The target is a bacterial DUF1488 domain-containing protein.

Target sequence: MAQPSVRFEGGSGIWVAERESVGFVGTTDLGDVEFLITADALAELIDPALDGMDPETAMEGFEEHEDEIHHIARREFVKRLGGEPPILLTSADLDDQ

Starting minibinder sequence: SERERRERIAEEFIRMLREVEERGEADYDADDVAEGAEGVRRAARRGDERMIENLEKWLEAYQ

A model of the two together, with the target as the first chain:
Amino acid sequence: MAQPSVRFEGGSGIWVAERESVGFVGTTDLGDVEFLITADALAELIDPALDGMDPETAMEGFEEHEDEIHHIARREFVKRLGGEPPILLTSADLDDQ
Amino acid sequence: SERERRERIAEEFIRMLREVEERGEADYDADDVAEGAEGVRRAARRGDERMIENLEKWLEAYQ
Repeated sequence: MAQPSVRFEGGSGIWVAERESVGFVGTTDLGDVEFLITADALAELIDPALDGMDPETAMEGFEEHEDEIHHIARREFVKRLGGEPPILLTSADLDDQ
Repeated sequence: SERERRERIAEEFIRMLREVEERGEADYDADDVAEGAEGVRRAARRGDERMIENLEKWLEAYQ
């Protein structure tokens, strides 16, 4: 039976320059769901004093914090079940705990 | 009425979220369910038919 949850594989992030974000994909029983996490949000996970990041640093931070990012994404997925993909994770969403 | 239909769909979806959380099969907790419940109830009250349609898809697939 299908249920409203999302699952993630490790190492799936890609840099999306147009959105200054790392894109990643979660799998649900109804299909794949695209996510974006902004570089600013990543900076808060890595070091809140950072002001911007280059793509290489963002990708390394994503990989280092991937489990935490997936946890946040699962929670936001539940909150936004009627929302339109991609699901954007911002600094505000990190503080919305 | 259409409002009653949307509210019924929202409440059934919230019950589904609670069942999933209680079984421990998803990585979200009771606070996440409460926030999701508030969101879908709000959508039902304001007539957000796209959101209601997505809830219906999940309810249908859940069964």

All structures and binding effects described here are computed predictions, not laboratory measurements.

The starting design serves as the baseline until a variant improves on it. The first edit, Tyr62His, replaces a tyrosine in the binder's third helix that rests against target Gln3. The binder ends up with about the same predicted affinity. The histidine lies against target Met1 and hydrogen-bonds to the Ala2 backbone, while binder Asp32 loses its salt bridge to target Arg75. These gains and losses may cancel.

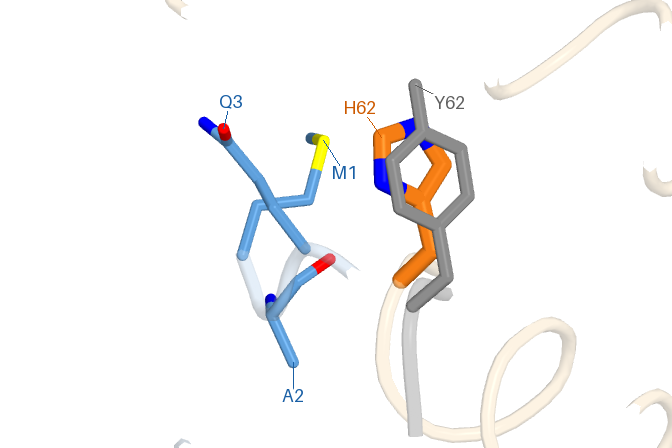
Tyr62His, with the old side chain in gray, the new one in orange, and target Met1, Ala2 and Gln3 in blue. Here and below, any dashes link polar atoms that lie close in one sampled model; the text counts only contacts that most of the models share.

Glu25Tyr changes a binder loop residue that hydrogen-bonds to target Gln3. Introduced into the baseline, it gives a computed affinity that is essentially conserved. The tyrosine packs against the same glutamine, so contact with the ring may make up for the missing hydrogen bond.

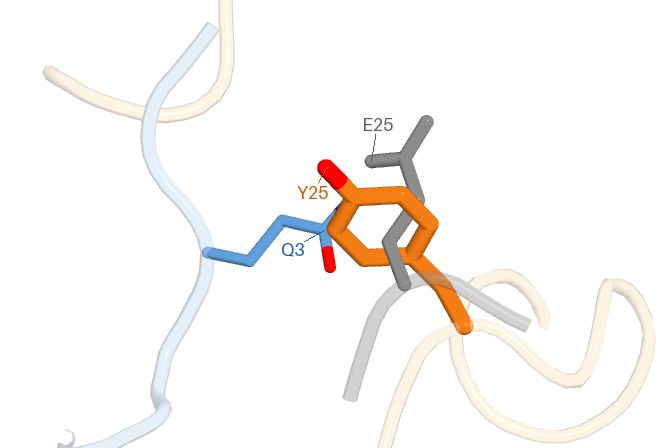
Glu25Tyr beside target Gln3.

Ala61Gly and Gln63Ala are made together at the binder's C-terminal end. Ala61 shares a backbone hydrogen bond with target Ala2, and Gln63 only grazes target Met1. The pair is predicted to be a roughly neutral change. Gly61 keeps the hydrogen bond, which needs no side chain, and Ala63 makes no lasting contact. Neither original side chain appears to contribute much.

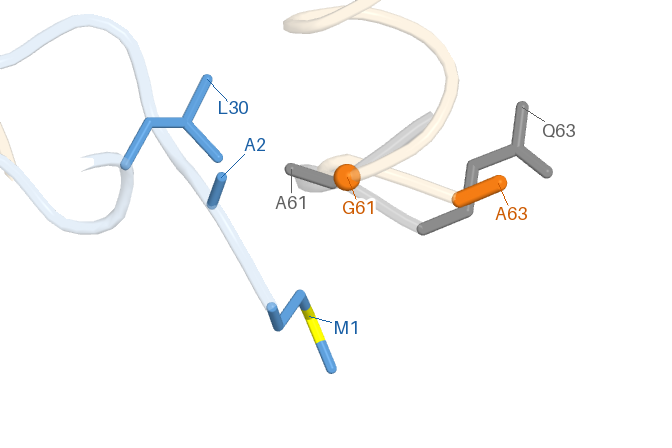
Ala61Gly and Gln63Ala with target Met1, Ala2 and Leu30.

Glu35Lys reverses a charge in the binder's second helix. The glutamate packs against target Lys79 and forms a salt bridge with it, but also lies near the negatively charged target Asp96. The computed verdict is little change in binding. Lys35 still lies against Lys79 despite their like charges. Relief of the repulsion from Asp96 may offset the loss, or the salt bridge may simply be worth little.

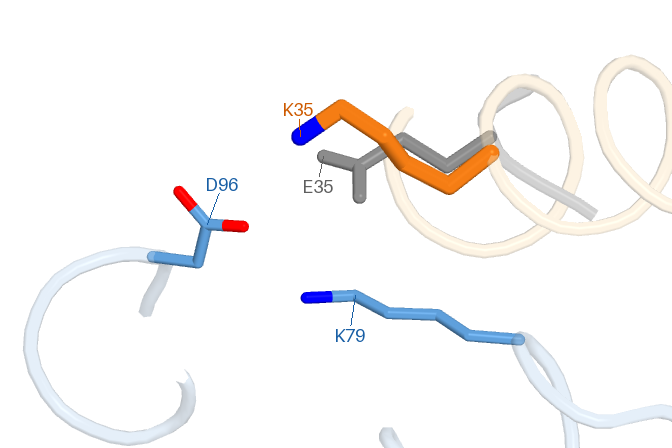
Glu35Lys with target Lys79 and Asp96.

The next variant combines Asp32Glu and Ala61Glu. Binder Asp32, in the second helix, packs and forms a salt bridge with target Arg75, while Ala61 has its backbone bond to target Ala2. With both edits in place, binding is expected to decrease relative to the baseline. The complex cannot be modelled with confidence, so no new contacts can be read, and this variant cannot show which edit is responsible.

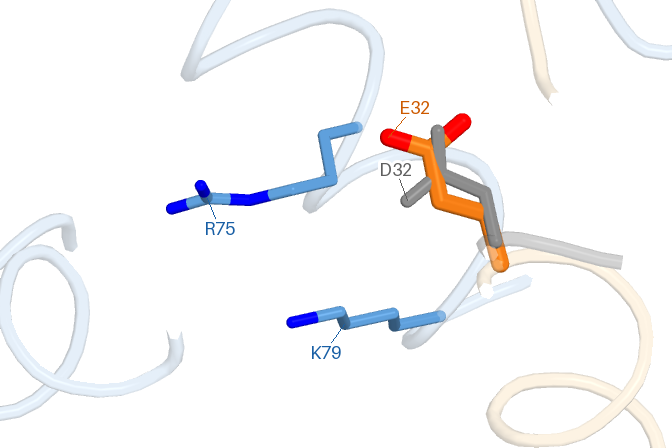
Asp32Glu with target Arg75 and Lys79.

Glu35Ser puts a small, uncharged side chain in place of the glutamate paired with target Lys79. Following this edit, predicted binding is largely unaltered. The serine touches Lys79 without a salt bridge. Since negative, positive and neutral residues all fare alike, charge at binder position 35 seems unimportant.

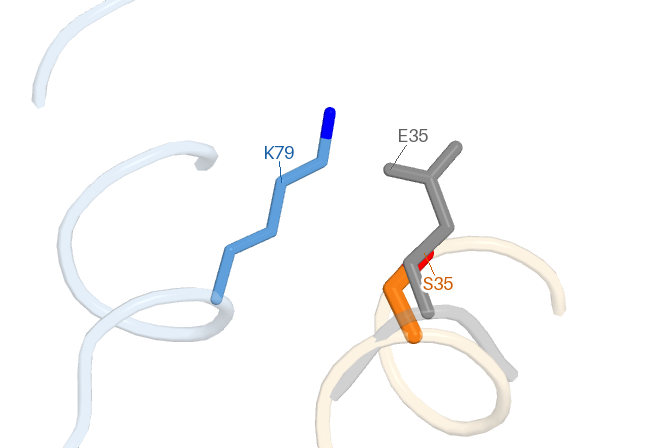
Glu35Ser beside target Lys79.

Ala26Leu enlarges a binder loop residue that only brushes target Ser5. The variant ends up binding about as well as the baseline in the prediction. Its placement on the target is uncertain, however, so there is no telling whether the leucine finds a contact.

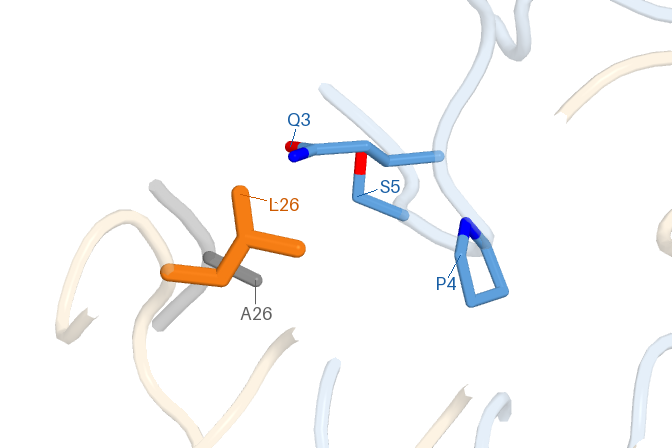
Ala26Leu with target Gln3, Pro4 and Ser5.

Trp58Leu and Tyr62Ile replace two aromatic residues in the third helix. Trp58 lies against target Gln3, Pro4, Thr28, Leu30 and Phe77, and Tyr62 against Gln3. Together, the edits give a lower predicted affinity, and no reliable bound arrangement emerges. Leucine probably cannot span the surface that the broad tryptophan ring covers, although the edit at position 62 could also account for the loss.

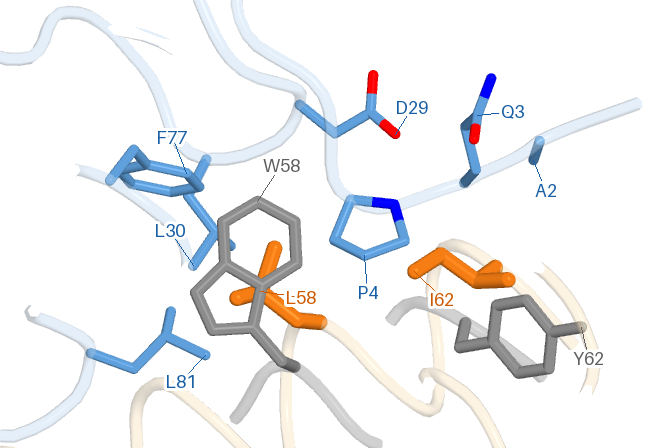
Trp58Leu and Tyr62Ile with target Ala2, Gln3, Pro4, Asp29, Leu30, Phe77 and Leu81.

Asn54Ile and Ala61Leu also fall in the third helix. Asn54 makes only glancing contact with target Leu81, Gly82 and Gly83, and Ala61 bonds to target Ala2 through its backbone. The prediction marks this variant as a better binder, and it becomes the baseline with both edits. Leu61 now packs against target Leu30, as does binder Lys57, while Ile54 touches it lightly. Binder Glu35 loses its salt bridge to target Lys79. Covering the nonpolar Leu30 is a plausible source of the gain, but neither edit can be credited alone.

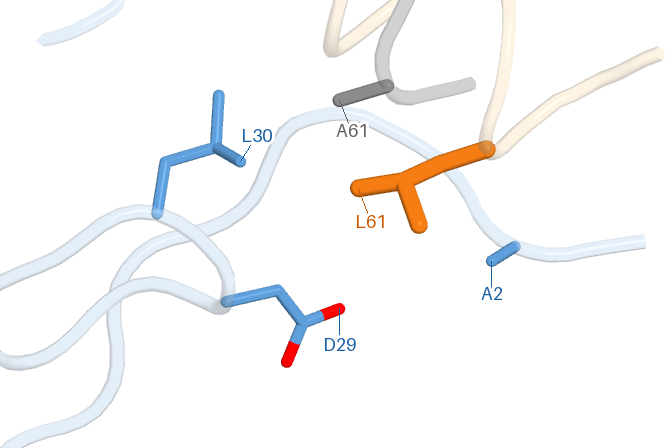
Ala61Leu with target Ala2, Asp29 and Leu30.

Asp32Glu is now made by itself. In the new baseline, the aspartate forms salt bridges with target Arg75 and Lys79 and packs against the lysine. The verdict is reduced predicted binding, with no dependable model of the complex. Because glutamate keeps the charge and adds one methylene group, side-chain length seems to matter here. This edit may also have contributed to the earlier loss when paired with Ala61Glu.

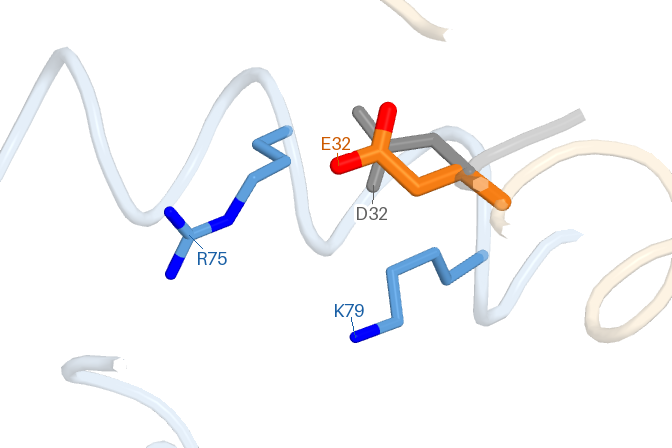
The single edit Asp32Glu with target Arg75 and Lys79.

Met51Gln makes a third-helix residue more polar where it rests on target Gly82. Binding of this variant is expected to stay about level with the baseline. Glutamine keeps the Gly82 contact, and binder Asp48 comes near the like-charged target Glu84. A flexible side chain of similar size appears to be sufficient. The baseline retains methionine.

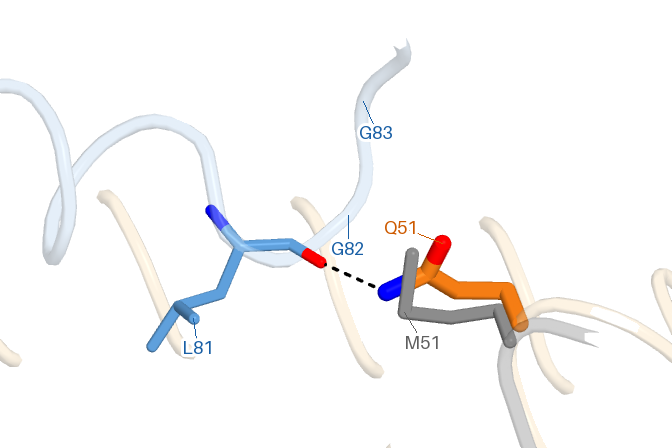
Met51Gln with target Leu81, Gly82 and Gly83.

Tyr28Phe is paired with Arg46Gln. Tyr28, in a binder loop, packs against target Val78, and Arg46, in the second helix, hydrogen-bonds to the backbone of target Gly82. Following these edits, computed binding is reduced, and the binder's position becomes uncertain. Removing the tyrosine hydroxyl or shortening the arginine's reach could each cost a polar interaction, but the two effects cannot be separated.

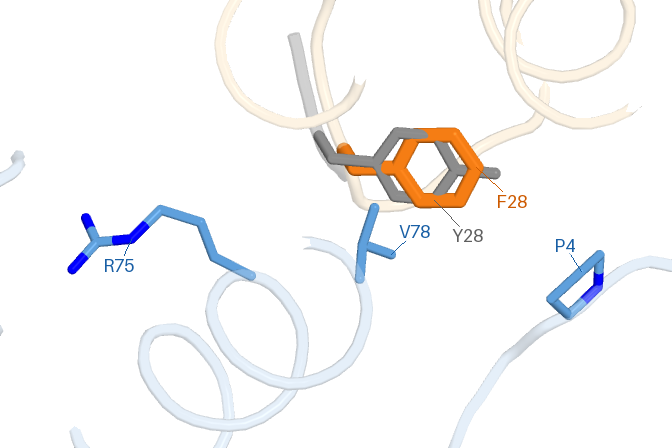
Tyr28Phe with target Pro4, Arg75 and Val78.

Gly36Tyr adds a large ring to the second helix, where glycine sits at the edge of contact with target Val78, Lys79 and Leu81. The binder ends up with weaker predicted binding. The tyrosine packs against Lys79 and Leu81 and hydrogen-bonds to the Leu81 backbone. Some contacts form elsewhere too, but binder Leu17 and Glu35 lose their packing against target Pro4 and Lys79, respectively, and the salt bridge from Asp32 to target Arg75 breaks. The ring may fit only by shifting the rest of the interface.

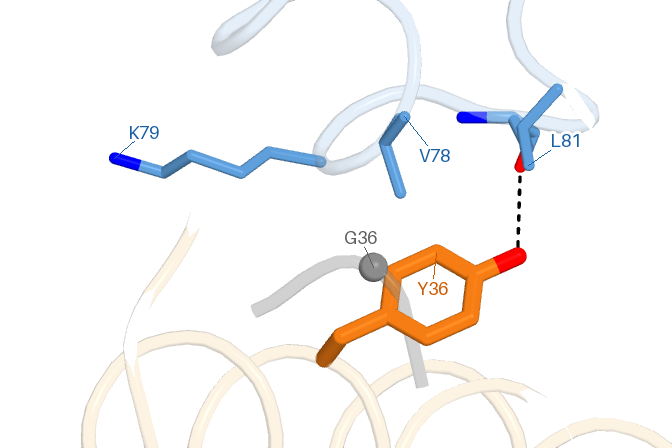
Gly36Tyr with target Val78, Lys79 and Leu81.

Tyr62Phe removes the hydroxyl from a binder ring that, in this baseline, rests against target Met1. The edit gives a compromised affinity in the prediction. The phenylalanine lies against target Ala2 instead. Histidine is tolerated here in the starting design, whereas the variant containing isoleucine is not, which suggests that a ring with a polar group suits the target's N-terminal segment.

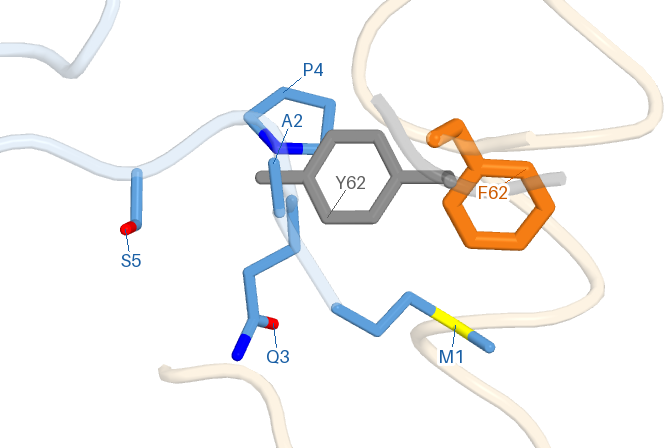
Tyr62Phe with target Met1, Ala2, Gln3, Pro4 and Ser5.

Gly39Arg changes a second-helix glycine that lightly touches target Leu81 and Gly82. This variant is predicted to be a worse binder. The arginine hydrogen-bonds to the backbone of target Lys79 and packs against Arg80. Although other contacts are gained, binder Asp32 loses its salt bridge to target Arg75, and binder Arg46 its bond to target Gly82. A long, positive side chain may be a poor match for a stretch that already carries lysine and arginine.

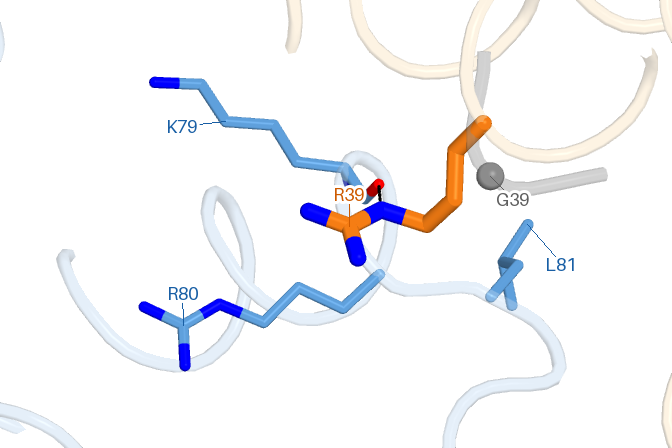
Gly39Arg with target Lys79, Arg80 and Leu81.

Val33Met replaces a second-helix valine that makes only slight contact with target Val78. The computed verdict is greatly improved binding, and the edit joins the baseline. Methionine also just grazes Val78, so its own contacts do not explain the gain. Elsewhere, binder Val20 and Glu25 now meet target Met1, and binder Asp27 gains a backbone hydrogen bond with target Gln3. Salt bridges are lost from Asp27 to target Arg74 and from binder Asp32 to target Arg75 and Lys79. Methionine generally suits a helix better than the β-branched valine, and it may act by adjusting the binder's own packing.

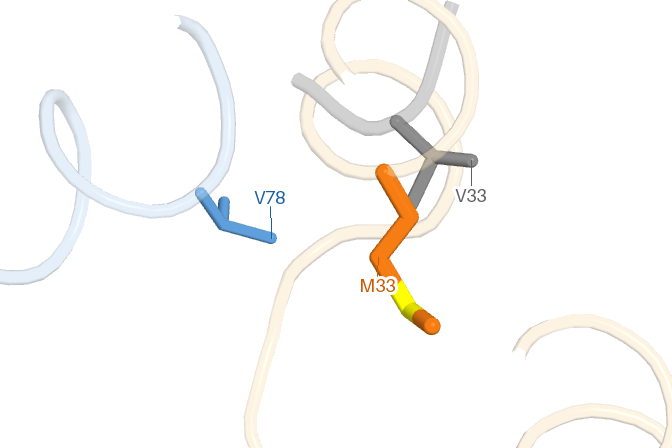
Val33Met beside target Val78.

Gly39Asp places a short, acidic side chain at a position that now only skims target Gly82. Binding is expected to increase greatly relative to the baseline, and the edit is kept. The aspartate packs against target Arg80 and Gly82 and hydrogen-bonds to the backbones of Gly82 and Gly83. Binder Ala43 and Met51 gain contacts with target Gly82 and Glu84, respectively. Glycine leaves its backbone NH accessible to a carboxylate, and the neighboring positive residues probably favor an acid, which would also account for the opposite result with arginine.

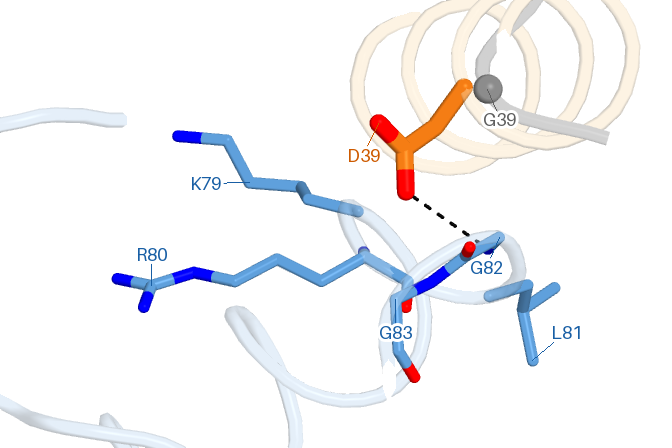
Gly39Asp with target Lys79, Arg80, Leu81, Gly82 and Gly83.

The best design overall carries Val33Met, Gly39Asp, Asn54Ile and Ala61Leu. It is predicted to bind far better than the starting design, and its interface is modelled with confidence.

Final sequence: SERERRERIAEEFIRMLREVEERGEADYDADDMAEGAEDVRRAARRGDERMIEILEKWLELYQ

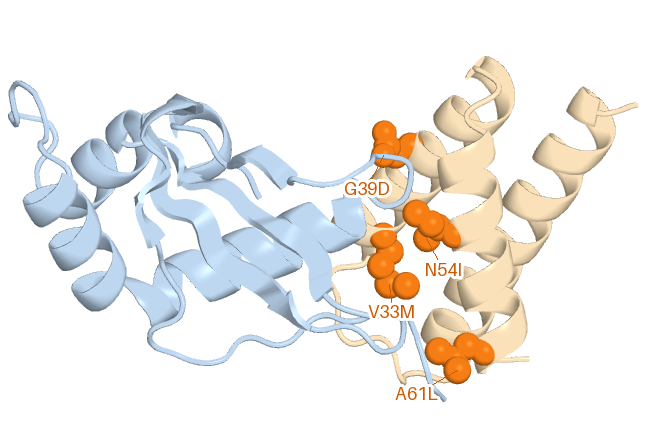
The whole final complex, with the target in pale blue, the binder in pale orange and side chains that differ from the start as orange spheres.

The predictions favor a binder that engages the target's loop from Arg80 to Glu84, the patch around Leu30 and the N-terminal segment. At the loop, they favor a short acid at binder position 39 to bond with the glycine backbone, in a design where Arg46 also reaches that backbone and Phe13 and Val40 cover target Leu81. Around target Asp29 and Leu30, they favor the nonpolar pair Ile54 and Leu61 beside the broad ring of Trp58. Along the N-terminal segment, binder Phe13, Met16, Leu17, Tyr28 and Tyr62 gather around target Pro4, with both tyrosines hydrogen-bonding to the target backbone. Methionine is preferred at binder position 33, probably for an indirect reason, and aspartate over glutamate at 32.

Binder positions 25, 35 and 51 accept the alternatives tried with little predicted effect. The predictions argue against a bulky ring at 36, a long positive side chain at 39 and a purely nonpolar ring at 62, as well as against the paired replacements of Trp58 and Tyr62 or of Tyr28 and Arg46.